The starting design, a 93-residue minibinder with four strands and two helices, had no well-defined way of sitting on its target, a DUF3757 domain-containing protein from Pseudomonas. All structures and binding outcomes here were computed, not measured.

Target: MFKTITASAVLFSVLCSSVFADTAECPATASIKQQQESMGYSYTAPGPGGSVWKGENPQAQAGDLATFKFTAAAYRAKSSQGNTDVVSCDFEGTAQDAFARMTLYSFKDWKAAQGSKWQEQAPKPDEVAYCNATKQAECVFDYSALVK

Starting binder: MKVLKGKNTVWIIIELSDSSDKEKLKKEFEEKLEEAREEFKKIAEEEKVVIKLKAIYLRKNKSGYIVFLAGNDGSENGLDPDDIDVDEVFADF

Modelled complex:
């Protein structure tokens, strides 16, 4: 004669998990925009929480963007430029210099998503975690906050 | 070494051989890096600005490896070119 208890417990567990973690992936290739610079081009794409993925390539040409494919993501806890918890997203086009590395940083408590193609789950501070894949959804990661 | 000057950015592009030997590539980079540091210093003096690096990364194309050094004039944030850590540049290798 009851109940509801089993279904309620399952829903309760799912809700508790999602409250404490956010997920992200590299931007969709179609969301990338190209801006002409005095040398080459820069690239922007929407990121989580109103943030912006950014990249620059002084050798870029206008036609490169249309040929871009996602090729890899990387995470590093610390960069030589002083940024922390940096995620980079690589896009390669058909021309020799058609390339953009788009970055966003300050992903607190970064962790490779379970079932992703990330090669390292929790790299040491001086290590880089790589995700070589052809789809952004294969390089999903978790984080607790994006501190800007 | 290629030097590309934009409005607020100086790019130095260091080309390395097409090799799978990480230590050989690091040595090639170290030799060419001294020339790049001198070029950043020369530009900083000529334009009367401070140059700090806003990006450094290693990339491969079909001709070999390339290291991009993106300097931004007038920025208080960034890395002094003299403080570049070669091992960190090749951490992506």
């Amino acid at each position: 004669m009851f109940k509801t208890i089993t279904a309620s417990a399952v829903l309760f567990s799912v809700l508790c998990s999602s409250v404490f973690a956010d997920t992200a992936e590299c931007p969709a290739t179609a969301s990338i925009k190209q801006q002409q610079e005095s040398m080459g081009y820069s690239y922007t794409a929407p990121g989580p929480g109103g943030s912006v993925w950014k990249g620059e390539n002084p050798q870029a040409q206008a036609g490169d963007l249309a040929t871009f494919k996602f090729t890899a993501a990387a995470y590093r806890a610390k960069s030589s430029q002083g940024n922390t918890d940096v995620v980079s997203c690589d896009f390669e086009g058909t021309a020799q210099d058609a390339f953009a590395r788009m970055t966003l940083y300050s992903f607190k408590d970064w962790k490779a998503a379970q079932g992703s193609k990330w090669q390292e789950q929790a790299p040491k501070p001086d290590e880089v975690a790589y995700c070589n894949a052809t789809k952004q959804a294969e390089c999903v990661f978790d984080y607790s906050a994006l501190v800007k | 070494m290629k030097v590309l000057k934009g409005k607020n950015t100086v790019w130095i592009i260091i080309e390395l051989s097409d090799s799978s030997d990480k230590e050989k590539l690091k040595k090639e980079f170290e030799e060419k890096l001294e020339e790049a540091r001198e070029e950043f210093k020369k530009i900083a003096e000529e334009e009367k600005v401070v140059i700090k690096l806003k990006a450094i990364y290693l990339r491969k194309n079909k001709s070999g490896y390339i290291v991009f050094l993106a300097g931004n004039d007038g920025s208080e944030n960034g890395l002094d070119p003299d403080d570049i850590d070669v091992d960190e540049v090749f951490a992506d290798f």

The first edit to the binder was K2Y, at a strand 1 lysine with no assignable contacts. Predicted binding went down, and the edit was dropped. The tyrosine variant had no settled pose either, leaving no structural explanation.

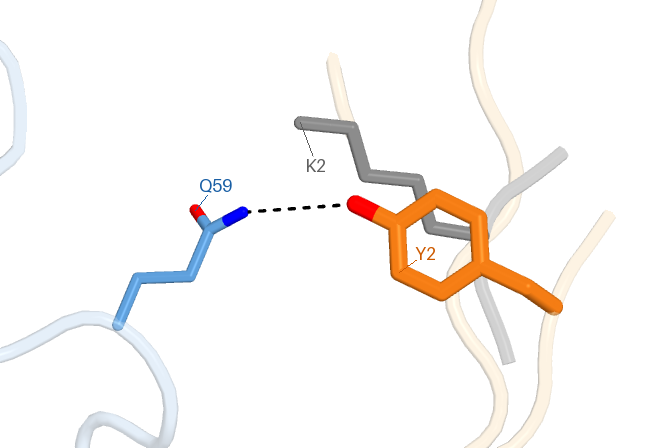
K2Y near target Gln59, with the old side chain gray, the new one orange and target residues blue. In every panel, a dashed line is a polar contact in that particular model; a bond that most other predictions lack is treated as absent in the text.

K24E reversed a charge in helix 1 of the still unplaced binder. Predicted binding stayed put, so Lys24 remained. The glutamate found no lasting partner, suggesting a position away from the interface.

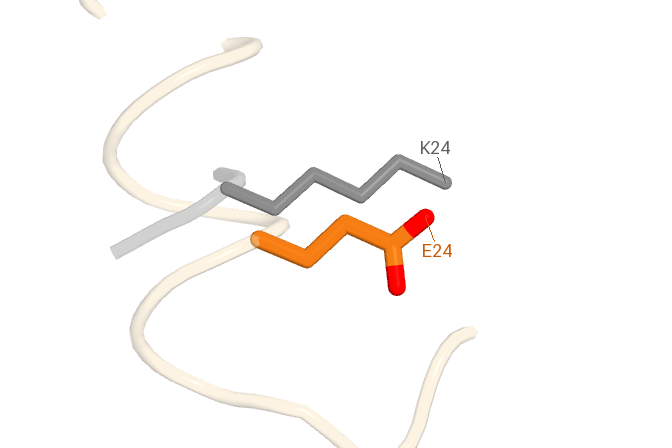
K24E, with no target residue close enough to draw.

Next came I56M in strand 3, again with no contacts to go on. It greatly helped predicted binding, giving a new best design so far. The binder now had a pose, yet its Met56 only grazed target Ser80 and Gln81, too little to explain the gain.

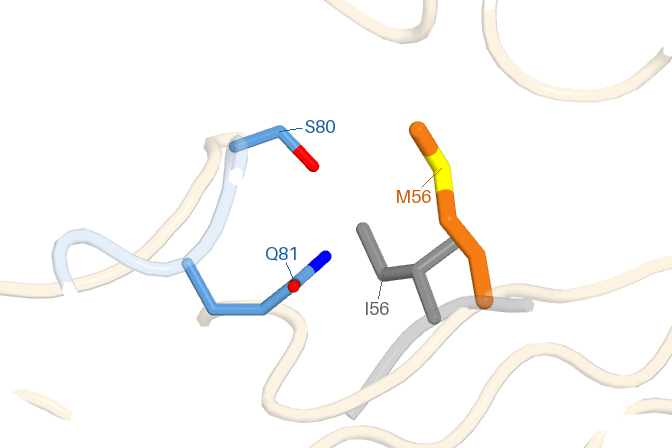
I56M beside target Ser80 and Gln81.

W11F/D92L changed Trp11 in strand 2, which lay against target Glu56 and Pro58, and Asp92 in helix 2, which formed salt bridges with target Arg76 and Arg101 and a backbone hydrogen bond to target Tyr130. The pair was predicted to bind far worse and was discarded. The pose became uncertain. Leucine cannot pair with arginines, but the smaller ring could also have been responsible.

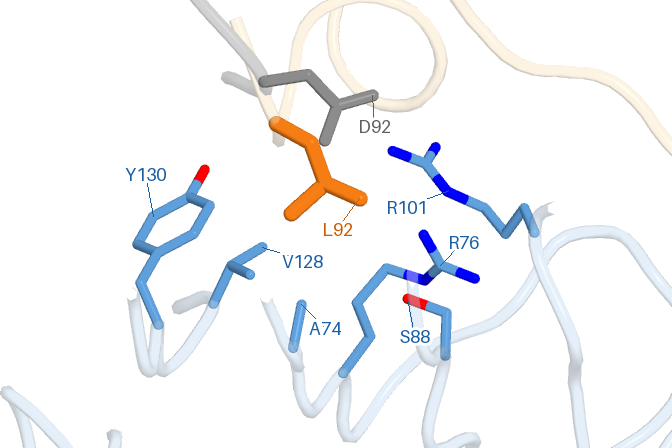
D92L among target Arg76, Arg101 and Tyr130.

L53E/F68W altered Leu53 in strand 3, which brushed target Gln81, and Phe68 in strand 4, which rested on target Pro58 and Gln59. The model suggested looser binding, and neither edit was kept. The binder shifted, with Glu53 hydrogen-bonding to target Tyr105 and Trp68 meeting target Phe99. Losing the salt bridge from binder Lys54 to target Glu56 may have offset these gains.

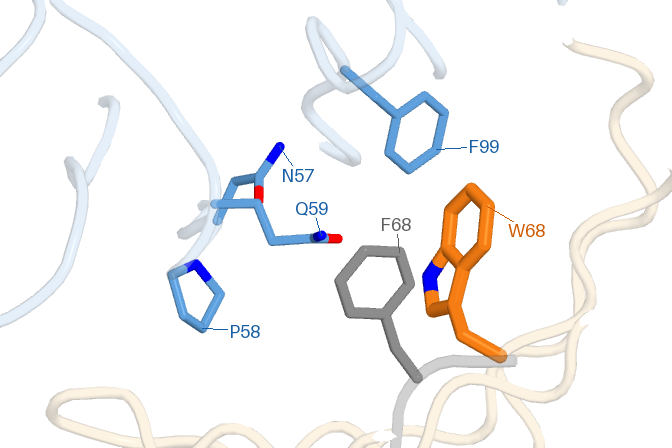
F68W near target Asn57, Pro58, Gln59 and Phe99.

F68V shrank that same ring over target Pro58 and Gln59. Predicted binding fell sharply, so Phe68 stayed. No reliable pose remained, probably because valine was too short to fill the space.

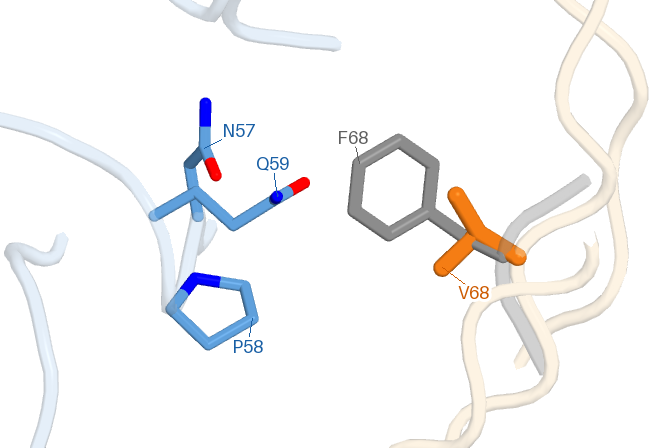
F68V near target Asn57, Pro58 and Gln59.

R59Q/I66L replaced Arg59 in strand 3, which touched target Phe99 and hydrogen-bonded to the backbone of target Gln96, and Ile66 in strand 4, which had no regular partner. Predicted binding went up, and both edits were carried forward. Both new side chains lay on target Phe99, and the glutamine also reached target Arg101. Removing a positive charge near that arginine may have helped, though the edits were not tested separately.

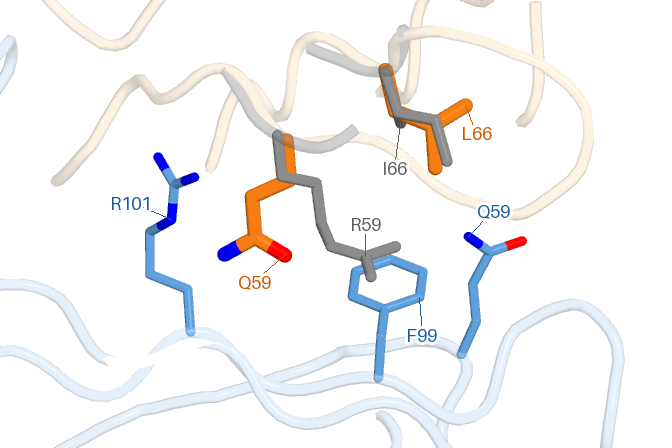
R59Q/I66L near target Gln59, Phe99 and Arg101, with the old binder laid onto the new pose.

In T9I/E88Y, Thr9 of strand 2 had skimmed target Ser38 and Met39, and Glu88 of helix 2 had leaned on target Ser80. The pair badly hurt predicted binding and was dropped. Ile9 remained peripheral, while Tyr88 hydrogen-bonded to target Arg76 and binder Ala91 lost its backbone bond to that arginine. The ring may have displaced a useful contact.

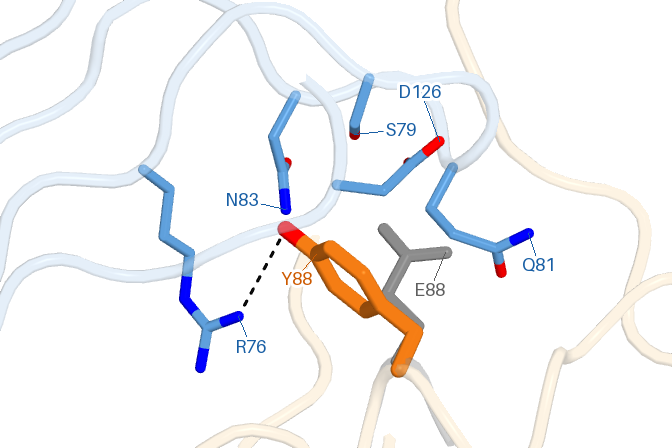
E88Y near target Arg76, Ser79 and Gln81, with the old binder laid onto the new pose.

K60R/S63N/L66V spanned the loop between strands 3 and 4. Lys60 had brushed target Phe99, Leu66 had rested on it, and Ser63 had hydrogen-bonded to target Gln96. The variant was predicted to bind far worse and was set aside. Arg60 added nothing, Asn63 touched the glutamine without bonding, and Val66 lost contact. Binder Asn61 also let go of target Asp97, suggesting a disturbed loop.

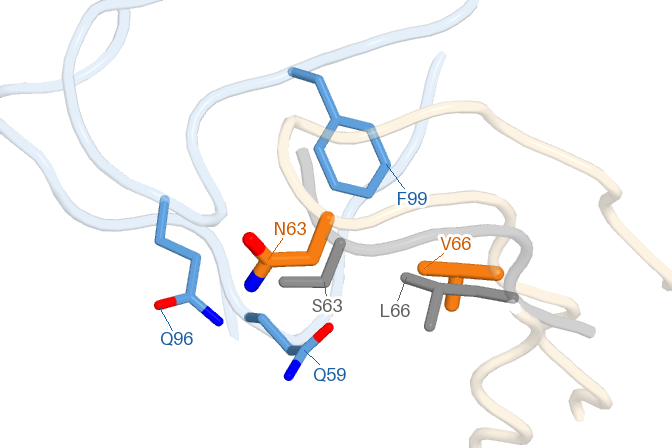
S63N/L66V near target Gln59, Gln96 and Phe99.

F68E put a charge where the binder's ring now met target Pro58 and Phe99. Modelled binding loosened greatly, and the edit was rejected. In a different pose, Glu68 formed salt bridges with target Arg76 and Arg101. A carboxylate presumably suited the original nonpolar patch poorly.

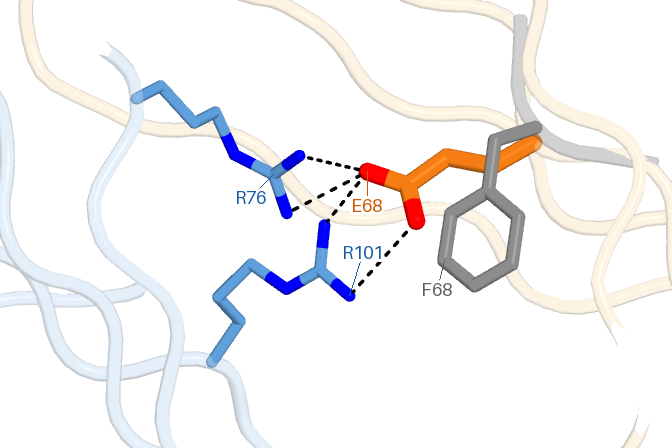
F68E with target Arg76 and Arg101, the old binder laid onto the new pose.

W11Y/E88W/F93L changed Trp11, lying on target Met39, Glu56 and Pro58; Glu88, against target Ser80; and the terminal Phe93, whose backbone bonded to target Tyr130. Predicted binding declined, and none was kept. Trp88 gained a hydrogen bond to the serine's backbone and Leu93 kept its bond, but Tyr11 no longer reached target Glu56. That reduced coverage is one possible cause.

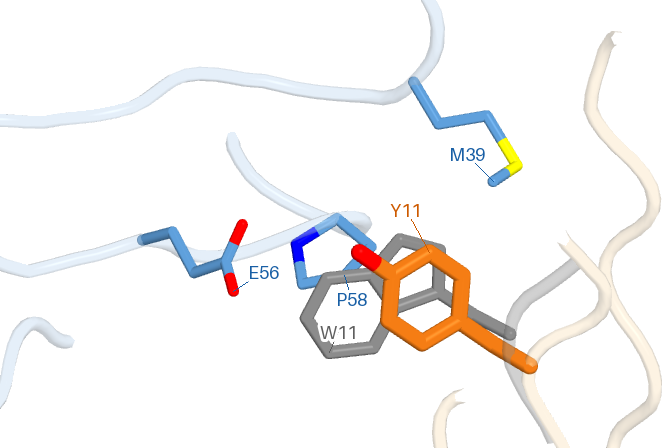
W11Y against target Met39, Glu56 and Pro58.

K54R replaced a strand 3 lysine that by now only skirted target Glu56 and Gln81. Predicted binding rose sharply, making this the best design so far. Arg54 formed a salt bridge with target Glu56, probably helped by its longer reach and broad guanidinium group. The binder's Gln59 also gained a hydrogen bond to that glutamate's backbone.

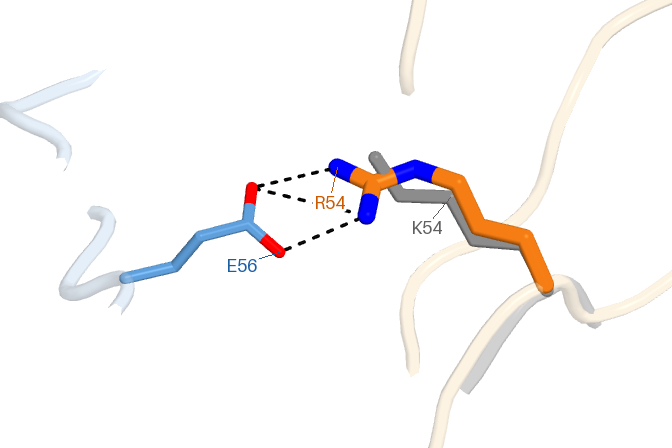
K54R beside target Glu56.

M56I/F68L/E88T changed Met56, at the fringe of target Ser80 and Gln81; Phe68, on target Asn57 and Pro58; and Glu88, on target Ser80. Together they helped predicted binding and were carried forward, restoring the original Ile56. Leu68 kept only the proline contact, and the other positions kept their partners, so the contacts do not explain the improvement.

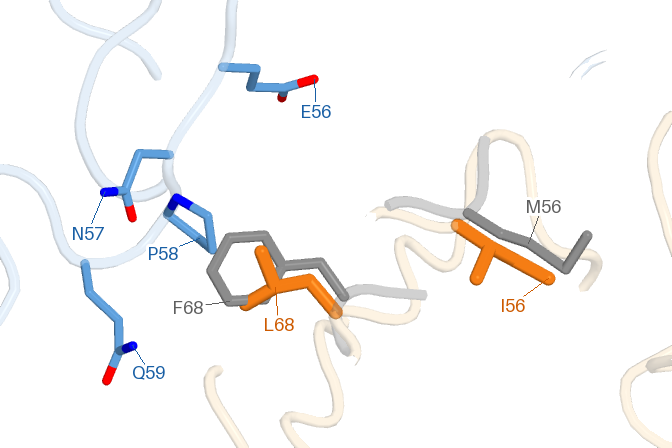
F68L/M56I near target Glu56, Asn57, Pro58 and Gln59.

I56G removed the side chain that just reached target Ser80 and Gln81. The variant was predicted to bind far worse, so Ile56 stayed. Glycine still grazed both, but neighbouring binder Tyr57 came off target Glu56. A substantial side chain here, isoleucine or methionine, probably steadies strand 3.

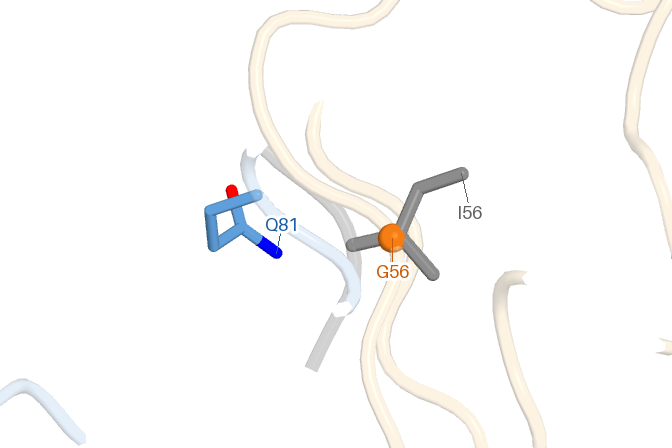
I56G near target Gln81.

F93W enlarged the terminal residue, whose backbone now bonded to target Arg76 and Tyr130. Modelled binding was essentially unchanged, and Phe93 was retained. Tryptophan preserved both bonds, so the extra bulk seemed merely tolerated.

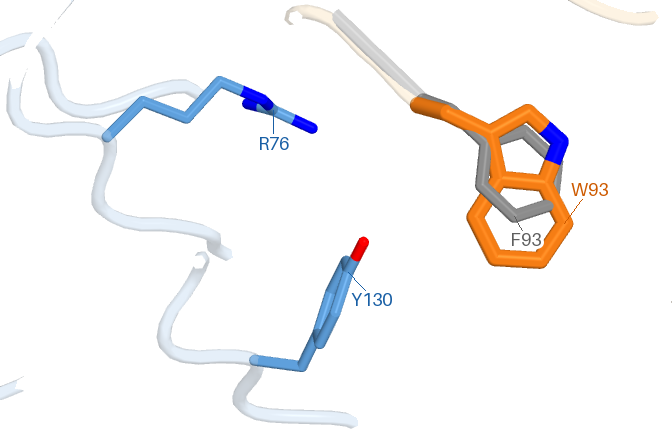
F93W beside target Arg76 and Tyr130.

K2S/W11N shortened Lys2, hydrogen-bonded to target Gln59, and Trp11, spread over target Met39, Glu56 and Pro58. Predicted binding dropped steeply, and both were discarded. Ser2 lost contact, Asn11 barely reached the target, and binder Leu4 left target Pro58 as the pose shifted. The small polar residues probably could not cover this patch, though their separate effects are unknown.

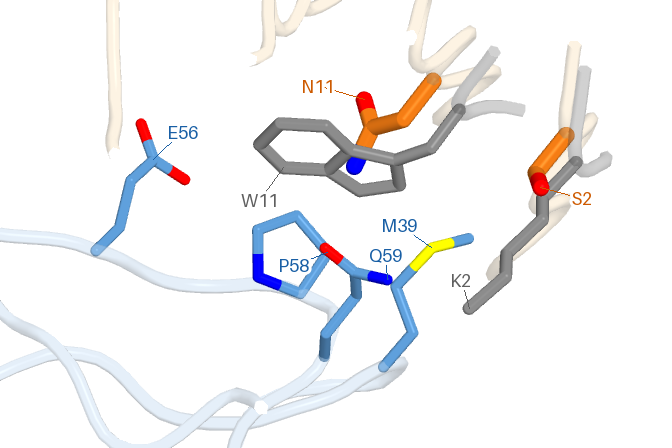
W11N/K2S near target Met39, Glu56, Pro58 and Gln59.

F93M gave a flexible side chain to the residue bonded through its backbone to target Arg76 and Tyr130. Predicted binding went down, and Phe93 stayed. Only the tyrosine bond survived, suggesting that an aromatic ring helps position the end of the chain.

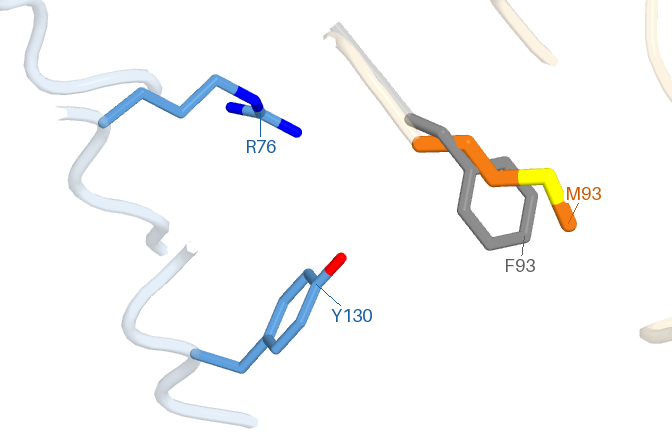
F93M beside target Arg76 and Tyr130.

D92E lengthened an aspartate that bonded to the side chain and backbone of target Ser80 and, through its own backbone, to target Arg76 and Arg101. The edit hurt predicted binding and was dropped. Glu92 kept everything except the bond to the serine's backbone, so length apparently mattered as well as charge.

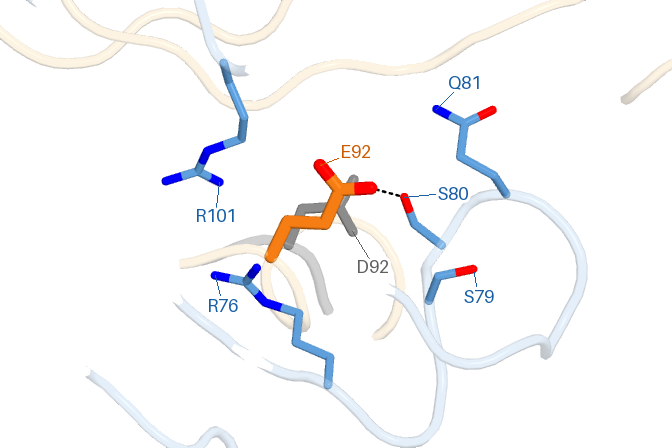
D92E among target Arg76, Ser80 and Arg101.

The best design overall carried K54R/R59Q/I66L/F68L/E88T. It had a confidently modelled interface and was predicted to bind far better than the start.

Final binder: MKVLKGKNTVWIIIELSDSSDKEKLKKEFEEKLEEAREEFKKIAEEEKVVIKLRAIYLQKNKSGYLVLLAGNDGSENGLDPDDIDVDTVFADF

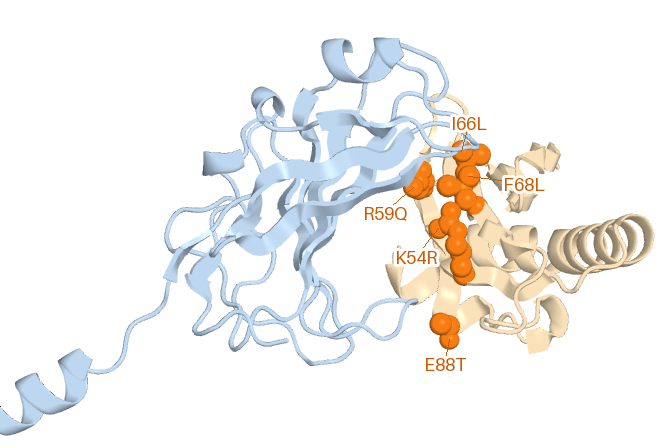
The final complex, target pale blue and binder pale orange, with side chains that differ from the start as orange spheres.

The predictions favor a binder that covers target Met39 and Pro58 with nonpolar side chains and answers target Glu56 with a positive charge. On the binder, that means Leu4, a broad ring such as Trp11, leucine or phenylalanine at 68, and above all arginine at 54. Binder Tyr57 and Gln59 add hydrogen bonds to that glutamate, while Lys2 reaches target Gln59. Further along, binder Lys60 lies on target Phe99 and pairs with target Glu92, and polar binder residues 61 to 63 hold the target's loop from Gly93 to Asp97. Near target Arg76, Ser80, Arg101 and Tyr130, the models favor a short acid at binder position 92 and an aromatic at 93.

They argue against glycine at binder position 56, valine or glutamate at 68, glutamate at 92 and methionine at 93. Smaller residues at 11 and large rings at 88 also look unfavorable, although these were only tried alongside other edits.